# Design review: a nanobody against a DUF2922 domain-containing protein

The target is the DUF2922 domain-containing protein of *Holzapfeliella floricola*.

Target sequence: MTNETLTLQLEFKDAEKKTRQLNLEHTKQDLSAELVQQAMNQIVTSHLIDKKGVDAYQSPQAARYIRRTVSDVFAAAKN

Starting nanobody (residues are numbered sequentially along each chain): QVQLVESGGGSVQAGGSLRLSCAASGQTSRILVMGWFRQAPGKEREGVAALFVILGATYYADSVKGRFTVSLDNAKNTVYLQMNSLKPEDTALYYCAAALRPGDNMLRPSEYAYWGQGTQVTVSA

The two are predicted to dock like this:
Amino acid sequence: MTNETLTLQLEFKDAEKKTRQLNLEHTKQDLSAELVQQAMNQIVTSHLIDKKGVDAYQSPQAARYIRRTVSDVFAAAKN
Amino acid sequence: QVQLVESGGGSVQAGGSLRLSCAASGQTSRILVMGWFRQAPGKEREGVAALFVILGATYYADSVKGRFTVSLDNAKNTVYLQMNSLKPEDTALYYCAAALRPGDNMLRPSEYAYWGQGTQVTVSA
Repeated sequence: MTNETLTLQLEFKDAEKKTRQLNLEHTKQDLSAELVQQAMNQIVTSHLIDKKGVDAYQSPQAARYIRRTVSDVFAAAKN
Repeated sequence: QVQLVESGGGSVQAGGSLRLSCAASGQTSRILVMGWFRQAPGKEREGVAALFVILGATYYADSVKGRFTVSLDNAKNTVYLQMNSLKPEDTALYYCAAALRPGDNMLRPSEYAYWGQGTQVTVSA
């Protein structure tokens, strides 16, 4: 059996041109680029300022689904 | 600029079900996340469930996982909380809330800008 997770990663540049990522689980699958960009634009217009005064989510860069699969080669027996 | 109105509260016996509704109006296009919170007498307000409106991400408190389901009707700007297998400890005033920005923990009350008036849920043994 293979354990599998699906994450929607939203990638932004902050006001200092550094990459910031917001990772969401249990999202709708097969979201269109239009809907994802709409949600990312909501996040940009929220103007979330972090503790150091940086606009954390200034411009959308990318969004991607990340599928992670784990297959154990070995697992110790449990009591 | 966003108004939230809860409904659907009431009294049920343990094991019963209720569905809460939260109708949103005003500048609803700004809402990123809708959340459900509850507060029992003498306790602090706690997060129950949250839903990212466009993206559909859902979050639940451990105490309600498997029993409660949050959902959205986009056409009506209404979020629901389906509460099944209710227990006396679920008795509380339930609030709907809206957040305009993401946070580290969407079950935290401080992440939410707009709040409803609350609807009472009472579960008898």

Every structure and every effect on binding described here is a computational prediction, not a measurement.

## The CDR loops around target Q42, I43 and S46

The first mutant carries P102S in CDR3, where the binder's proline rests against target L22, I43 and Y57. The modeled complex suggests that the change loosens binding, so the starting design remains the parent sequence. Serine only grazes those residues and target S46 and L48. A small polar side chain is probably a poor cover for this largely hydrophobic patch.

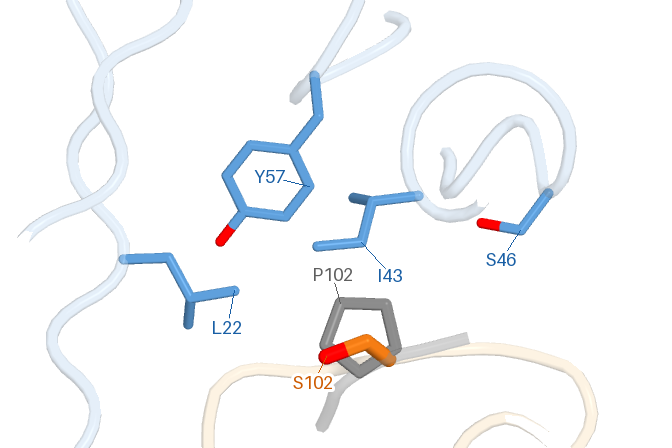
Binder change P102S, with the old side chain in gray, the new one in orange, and target L22, I43, S46 and Y57 in blue. These views use one predicted model apiece and draw its polar contacts as dashes; a bond that most other predictions lack is treated as absent in the text.

The next mutant pairs Y59W in CDR2 with R101L in CDR3. Binder Y59 lightly brushes target L24 and E25, while binder R101 hydrogen-bonds to the backbone of target S46. The computed verdict is a loss, and neither change is kept. The tryptophan reaches target L24 and the leucine meets target L48, but the bond to S46 disappears. Binder L55 also loses its contact with target L8 and its backbone bond to target K28. The lost bonds may outweigh the added packing, though either change could be responsible.

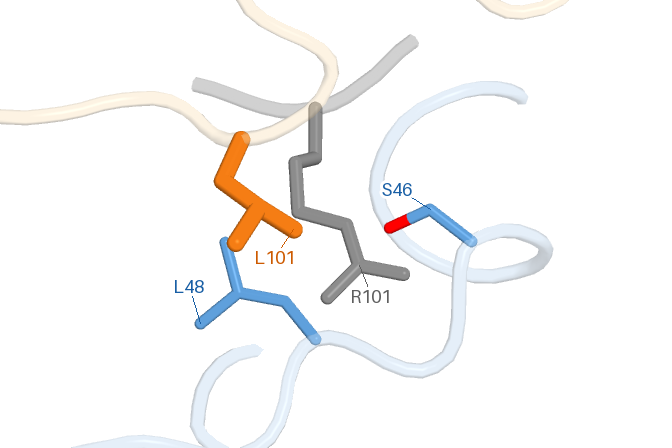
Binder change R101L beside target S46 and L48.

S29A in CDR1 comes with R101K. The backbone of binder S29 bonds to target Q42, and the arginine bonds to target S46. This mutant is predicted to engage the target about as strongly as the parent sequence, which stays in place. Alanine preserves the bond to Q42, as it needs no serine hydroxyl. Lysine lies against target S46 and L48, perhaps making up for the hydrogen bond it gives away.

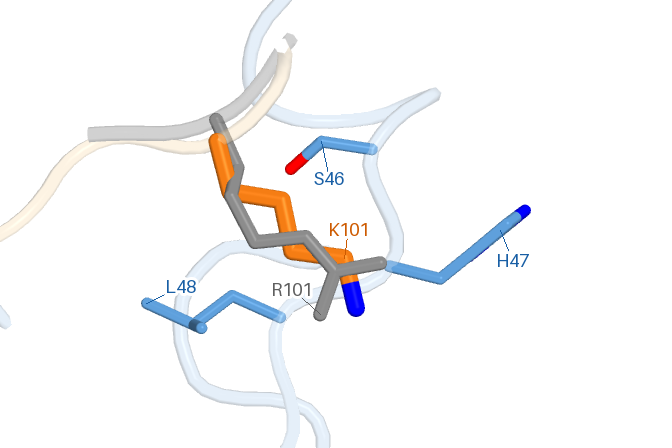
Binder change R101K with target S46, H47 and L48.

L32R replaces a CDR1 leucine that sits on the target's helical residues Q42 and I43. With arginine in place, predicted binding is about the same, and the parent sequence is retained. Arginine keeps only the Q42 contact, and binder S29 and I31 lose their backbone bonds to that residue. Binder F52 trades target L24 for A39 and I43, and binder P102 picks up target Q42, so gains and losses may cancel.

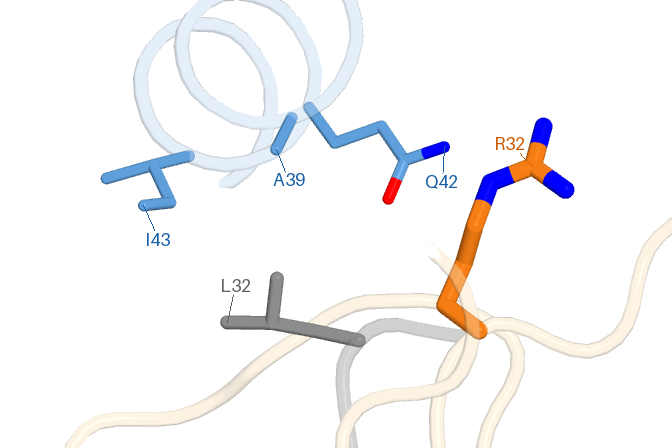
Binder change L32R near target A39, Q42 and I43.

P102Y puts an aromatic ring where the proline meets target L22, I43 and Y57. In the model it seems to help binding, and this mutant becomes the parent sequence. Tyrosine holds on to L22 and I43, and its backbone bonds to target S46. Binder F52 gains target A39 and I43, while CDR1 gives up its backbone bonds to target Q42 and its contact with I43. Unlike proline, tyrosine has a backbone NH to donate, and its broad ring plausibly suits the hydrophobic patch.

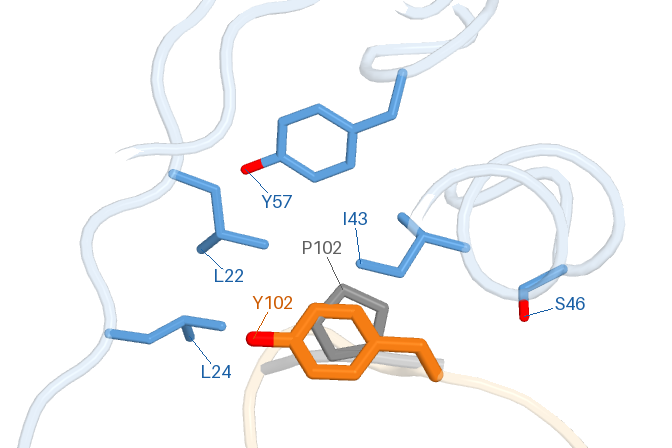
Binder change P102Y among target L22, L24, I43, S46 and Y57.

Y102S and G103A alter adjacent CDR3 residues: the tyrosine on target L22, I43 and S46, and a glycine that skims target L48. The modeled complex suggests much looser binding, and both changes are dropped. The binder cannot be placed reliably, so there are no new contacts to interpret. Removing the ring is a plausible cause, but restricting the glycine's flexible backbone could also matter.

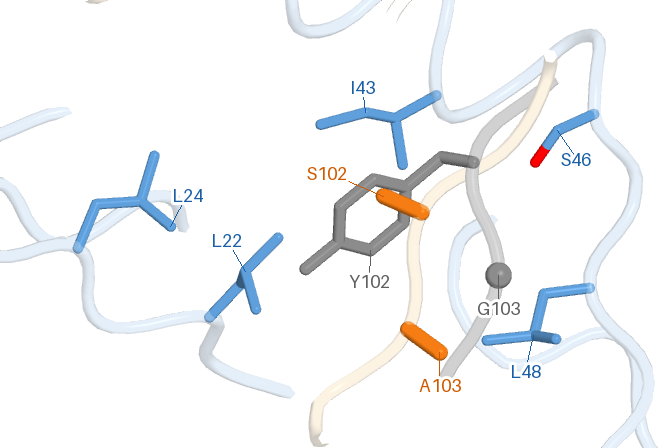
Binder changes Y102S and G103A with target L22, L24, I43, S46 and L48.

R101Q and Y102Q replace the arginine, which now leans on target S46, and the same tyrosine. The prediction is a loss, leaving the parent sequence as it is. Binder Q101 bonds to the backbone of target S46 and touches target L48. Binder Q102 retains target L22 but loses I43 and its own bond to S46. A polar amide probably replaces the ring poorly, although this pair does not separate the two effects.

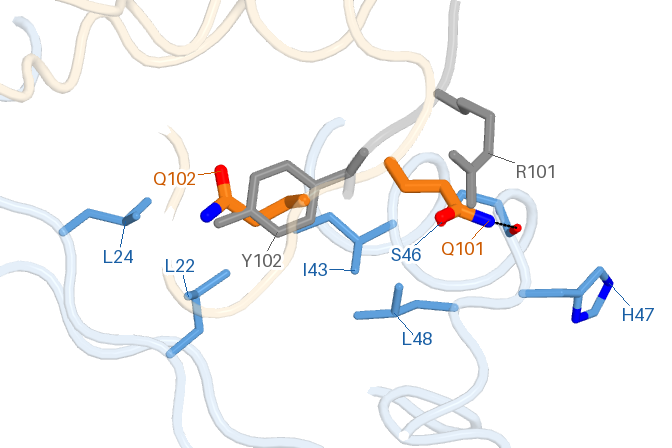
Binder changes R101Q and Y102Q with target L22, L24, I43, S46, H47 and L48.

## The target helix from L35 to S46 and its neighbors

L55V shortens a CDR2 leucine that contacts target L8, L31, V36 and A39 and pairs its backbone with target K28. The mutant is computed to engage the target about as strongly as the parent sequence and is not adopted. Valine keeps L31 and the K28 bond, while binder F52 regains target L24. The backbone pairing may matter more here than the reach of the side chain.

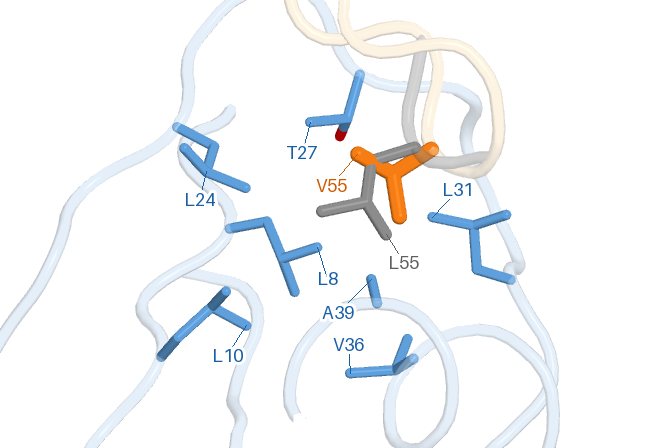
Binder change L55V among target L8, L10, L24, T27, L31, V36 and A39.

I54L in CDR2 is combined with the reversion Y102P. The isoleucine lies along target L35, Q38 and A39, and the tyrosine engages target L22, I43 and S46. With both changes in place, predicted binding is weaker, so neither is carried forward. Leucine reaches the same residues as isoleucine. Proline recovers target Y57 but lacks the S46 bond, CDR1 again bonds to target Q42, and binder F52 leaves target A39 and I43. The earlier P102Y result makes the reversion the likelier cause, but I54L is not tested alone.

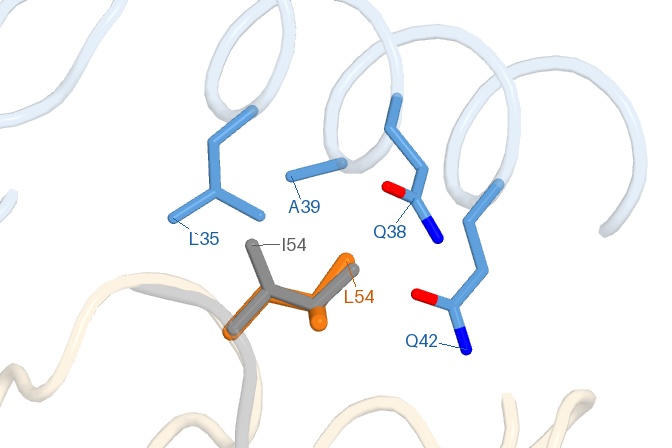
Binder change I54L beside target L35, Q38, A39 and Q42.

L32T and G103S introduce hydroxyl groups at the CDR1 leucine touching target Q42 and the CDR3 glycine skimming target L48. Together they seem to help predicted binding, and both enter the parent sequence. Threonine still touches Q42, and serine still only skims L48. The contacts do not explain the gain, and neither change can claim it alone.

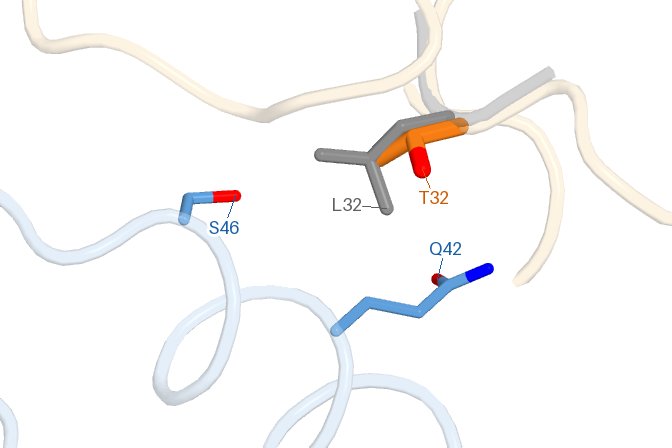
Binder change L32T with target Q42 and S46.

Y102R replaces the tyrosine, which in this parent sequence covers target L22, I43 and L48 and bonds to target S46. The model points to looser binding, and tyrosine stays. Arginine preserves the backbone bond and the I43 contact but loses both leucines. Binder T32 also slips off target Q42 and binder R101 off target S46, although binder T58 gains a backbone bond to target E25. The S46 bond thus appears insufficient without broad hydrophobic coverage.

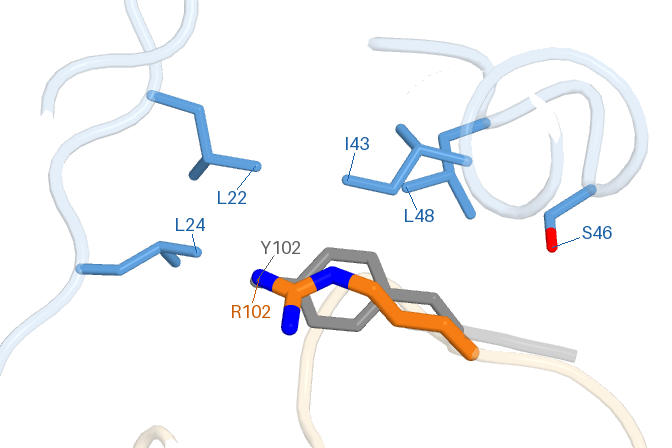
Binder change Y102R among target L22, L24, I43, S46 and L48.

## The target loop from E25 to L31 and the patch around L48

T32I and L55V come together. Binder T32 touches target Q42, while binder L55 contacts target L8, V36 and A39 and bonds to target K28. This mutant is predicted to engage the target more strongly and becomes the parent sequence. Isoleucine stays on Q42, and valine keeps the K28 bond while settling against target T27 and L31. Binder F52 gains target L24, and binder T58 bonds to the backbone of target E25 and to target H26. The shorter valine may let CDR2 fit closer to this loop, but L55V alone is neutral in an earlier background, so the credit belongs to the pair.

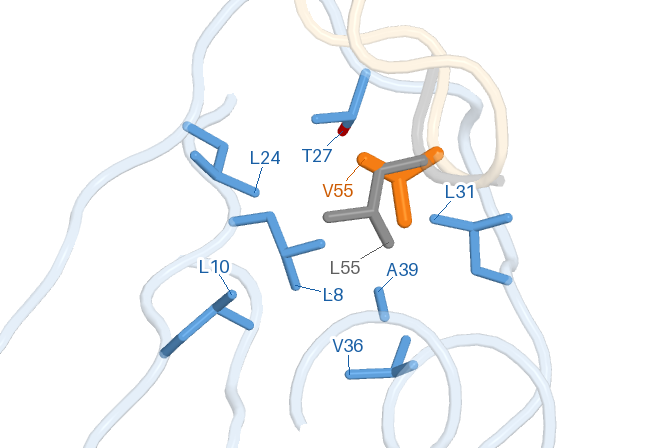
Binder change L55V with target L8, L10, L24, T27, L31, V36 and A39.

T58S and R101N replace the CDR2 threonine bonded to target E25 and H26 and the arginine resting on target S46. With these changes, computed binding is about the same, and the parent sequence stands. Serine keeps the backbone pairing with E25 but not the bond to H26, asparagine stays on S46, and binder V55 loses target T27. This suggests that neither the H26 bond nor a positive charge at binder position 101 is essential.

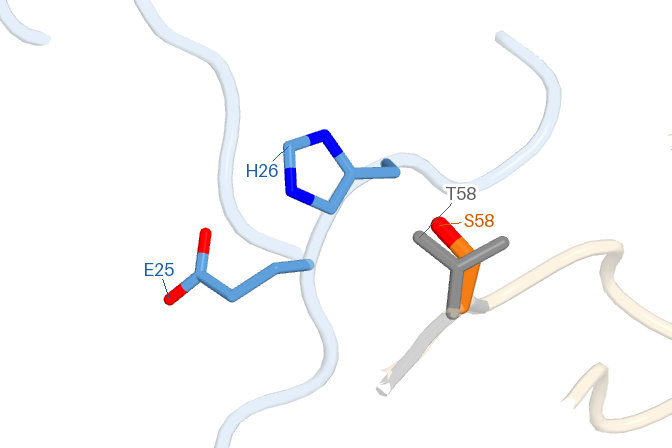
Binder change T58S beside target E25 and H26.

I32L and Y102L put leucine at two binder sites, one facing target Q42 and the other covering target L22, I43 and L48. The pair seems to hurt predicted binding greatly and is discarded. Binder L32 still meets Q42, but binder L102 keeps only I43 and the backbone bond to target S46. Binder T58 also loses its bond to target H26. Hydrophobicity without the breadth of a ring may be inadequate at position 102, though losing the β-branched side chain at 32 could contribute.

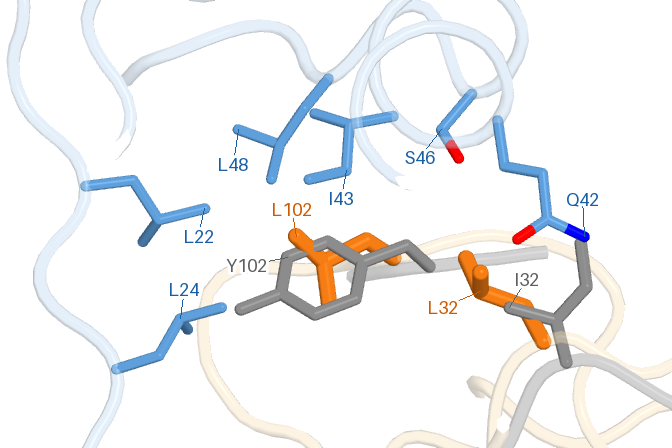
Binder changes I32L and Y102L with target L22, L24, Q42, I43, S46 and L48.

A57L enlarges a CDR2 alanine that sits on the target's strand residue L24. The modeled complex suggests far looser binding, so alanine is retained. Leucine touches target L24 and T27, but binder F52 loses L24, and binder T58 loses its bonds to target E25 and H26. The extra bulk probably wedges the two backbones apart, costing more than the new contact returns.

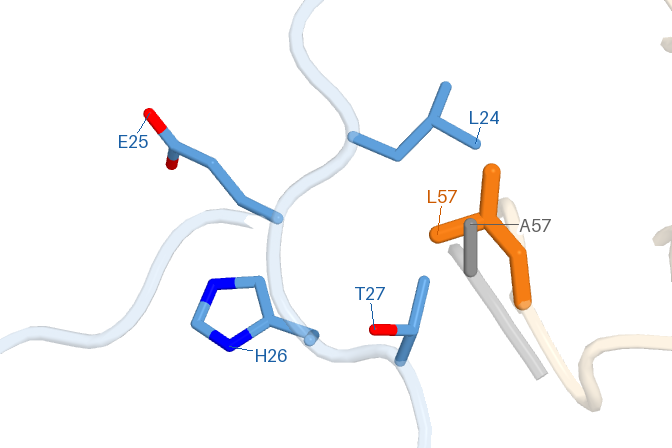
Binder change A57L near target L24, E25, H26 and T27.

S103E places a negative charge where the CDR3 serine brushes target L48. The computed verdict is a large loss, and serine stays. Glutamate makes only faint contact with target H47. Binder D104 gains a hydrogen bond to target Y57, but binder Y102 comes away from target L48. A carboxylate next to both an aspartate and a hydrophobic patch may disturb the loop, although the contacts alone hardly account for so large an effect.

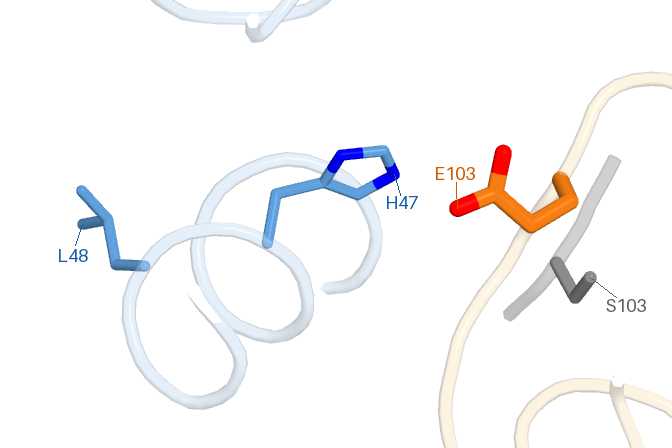
Binder change S103E beside target H47 and L48.

Y102R and S103N replace the tyrosine on target L22, I43 and L48 and the serine at the edge of L48. The mutant is expected to engage the target less strongly than the parent sequence and is not kept. Arginine again holds only I43 and the backbone bond to target S46, asparagine scarcely reaches L48, and binder I54 gains target Q42. Since Y102R also loses on its own, the missing ring is the likely explanation.

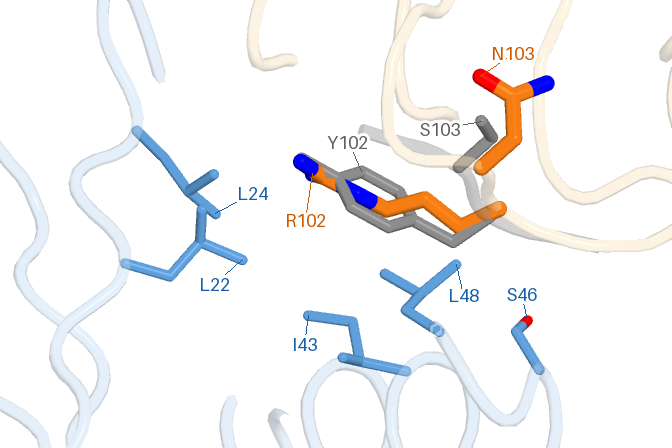
Binder changes Y102R and S103N with target L22, L24, I43, S46 and L48.

## The interface as a whole

The best design carries L32I, L55V, P102Y and G103S relative to the starting nanobody. Its predicted binding is far better than that of the start, and its interface is modeled with confidence.

Final sequence: QVQLVESGGGSVQAGGSLRLSCAASGQTSRIIVMGWFRQAPGKEREGVAALFVIVGATYYADSVKGRFTVSLDNAKNTVYLQMNSLKPEDTALYYCAAALRYSDNMLRPSEYAYWGQGTQVTVSA

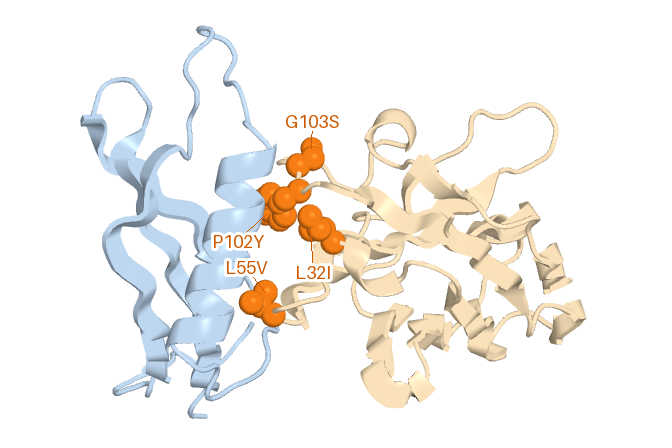
The whole final complex, with the target in pale blue, the binder in pale orange and the side chains that differ from the start as orange spheres.

In CDR3, the predictions favor tyrosine at binder position 102, covering target L22, I43 and L48 while its backbone bonds to target S46. Every mutant that replaces it fares worse. Beside it, a small neutral serine suits position 103, where glutamate should be avoided. Binder position 101 appears more forgiving, accepting lysine or asparagine in the pairs tested.

In CDR2, the favored design combines hydrophobic packing with backbone pairing. Binder F52 spans target L24, A39 and I43, and binder I54 lies on target L35, Q38 and A39. The backbones of binder V55 and T58 pair with target K28 and E25, respectively, and position 57 between them is best kept small. In CDR1, β-branched residues at position 32, facing target Q42, accompany predicted gains, though always alongside another change.

Overall, the predictions favor an aromatic cover for the target's hydrophobic patch and compact side chains along its E25 to K28 loop. They disfavor bulk at binder position 57, negative charge at 103 and loss of the ring at 102.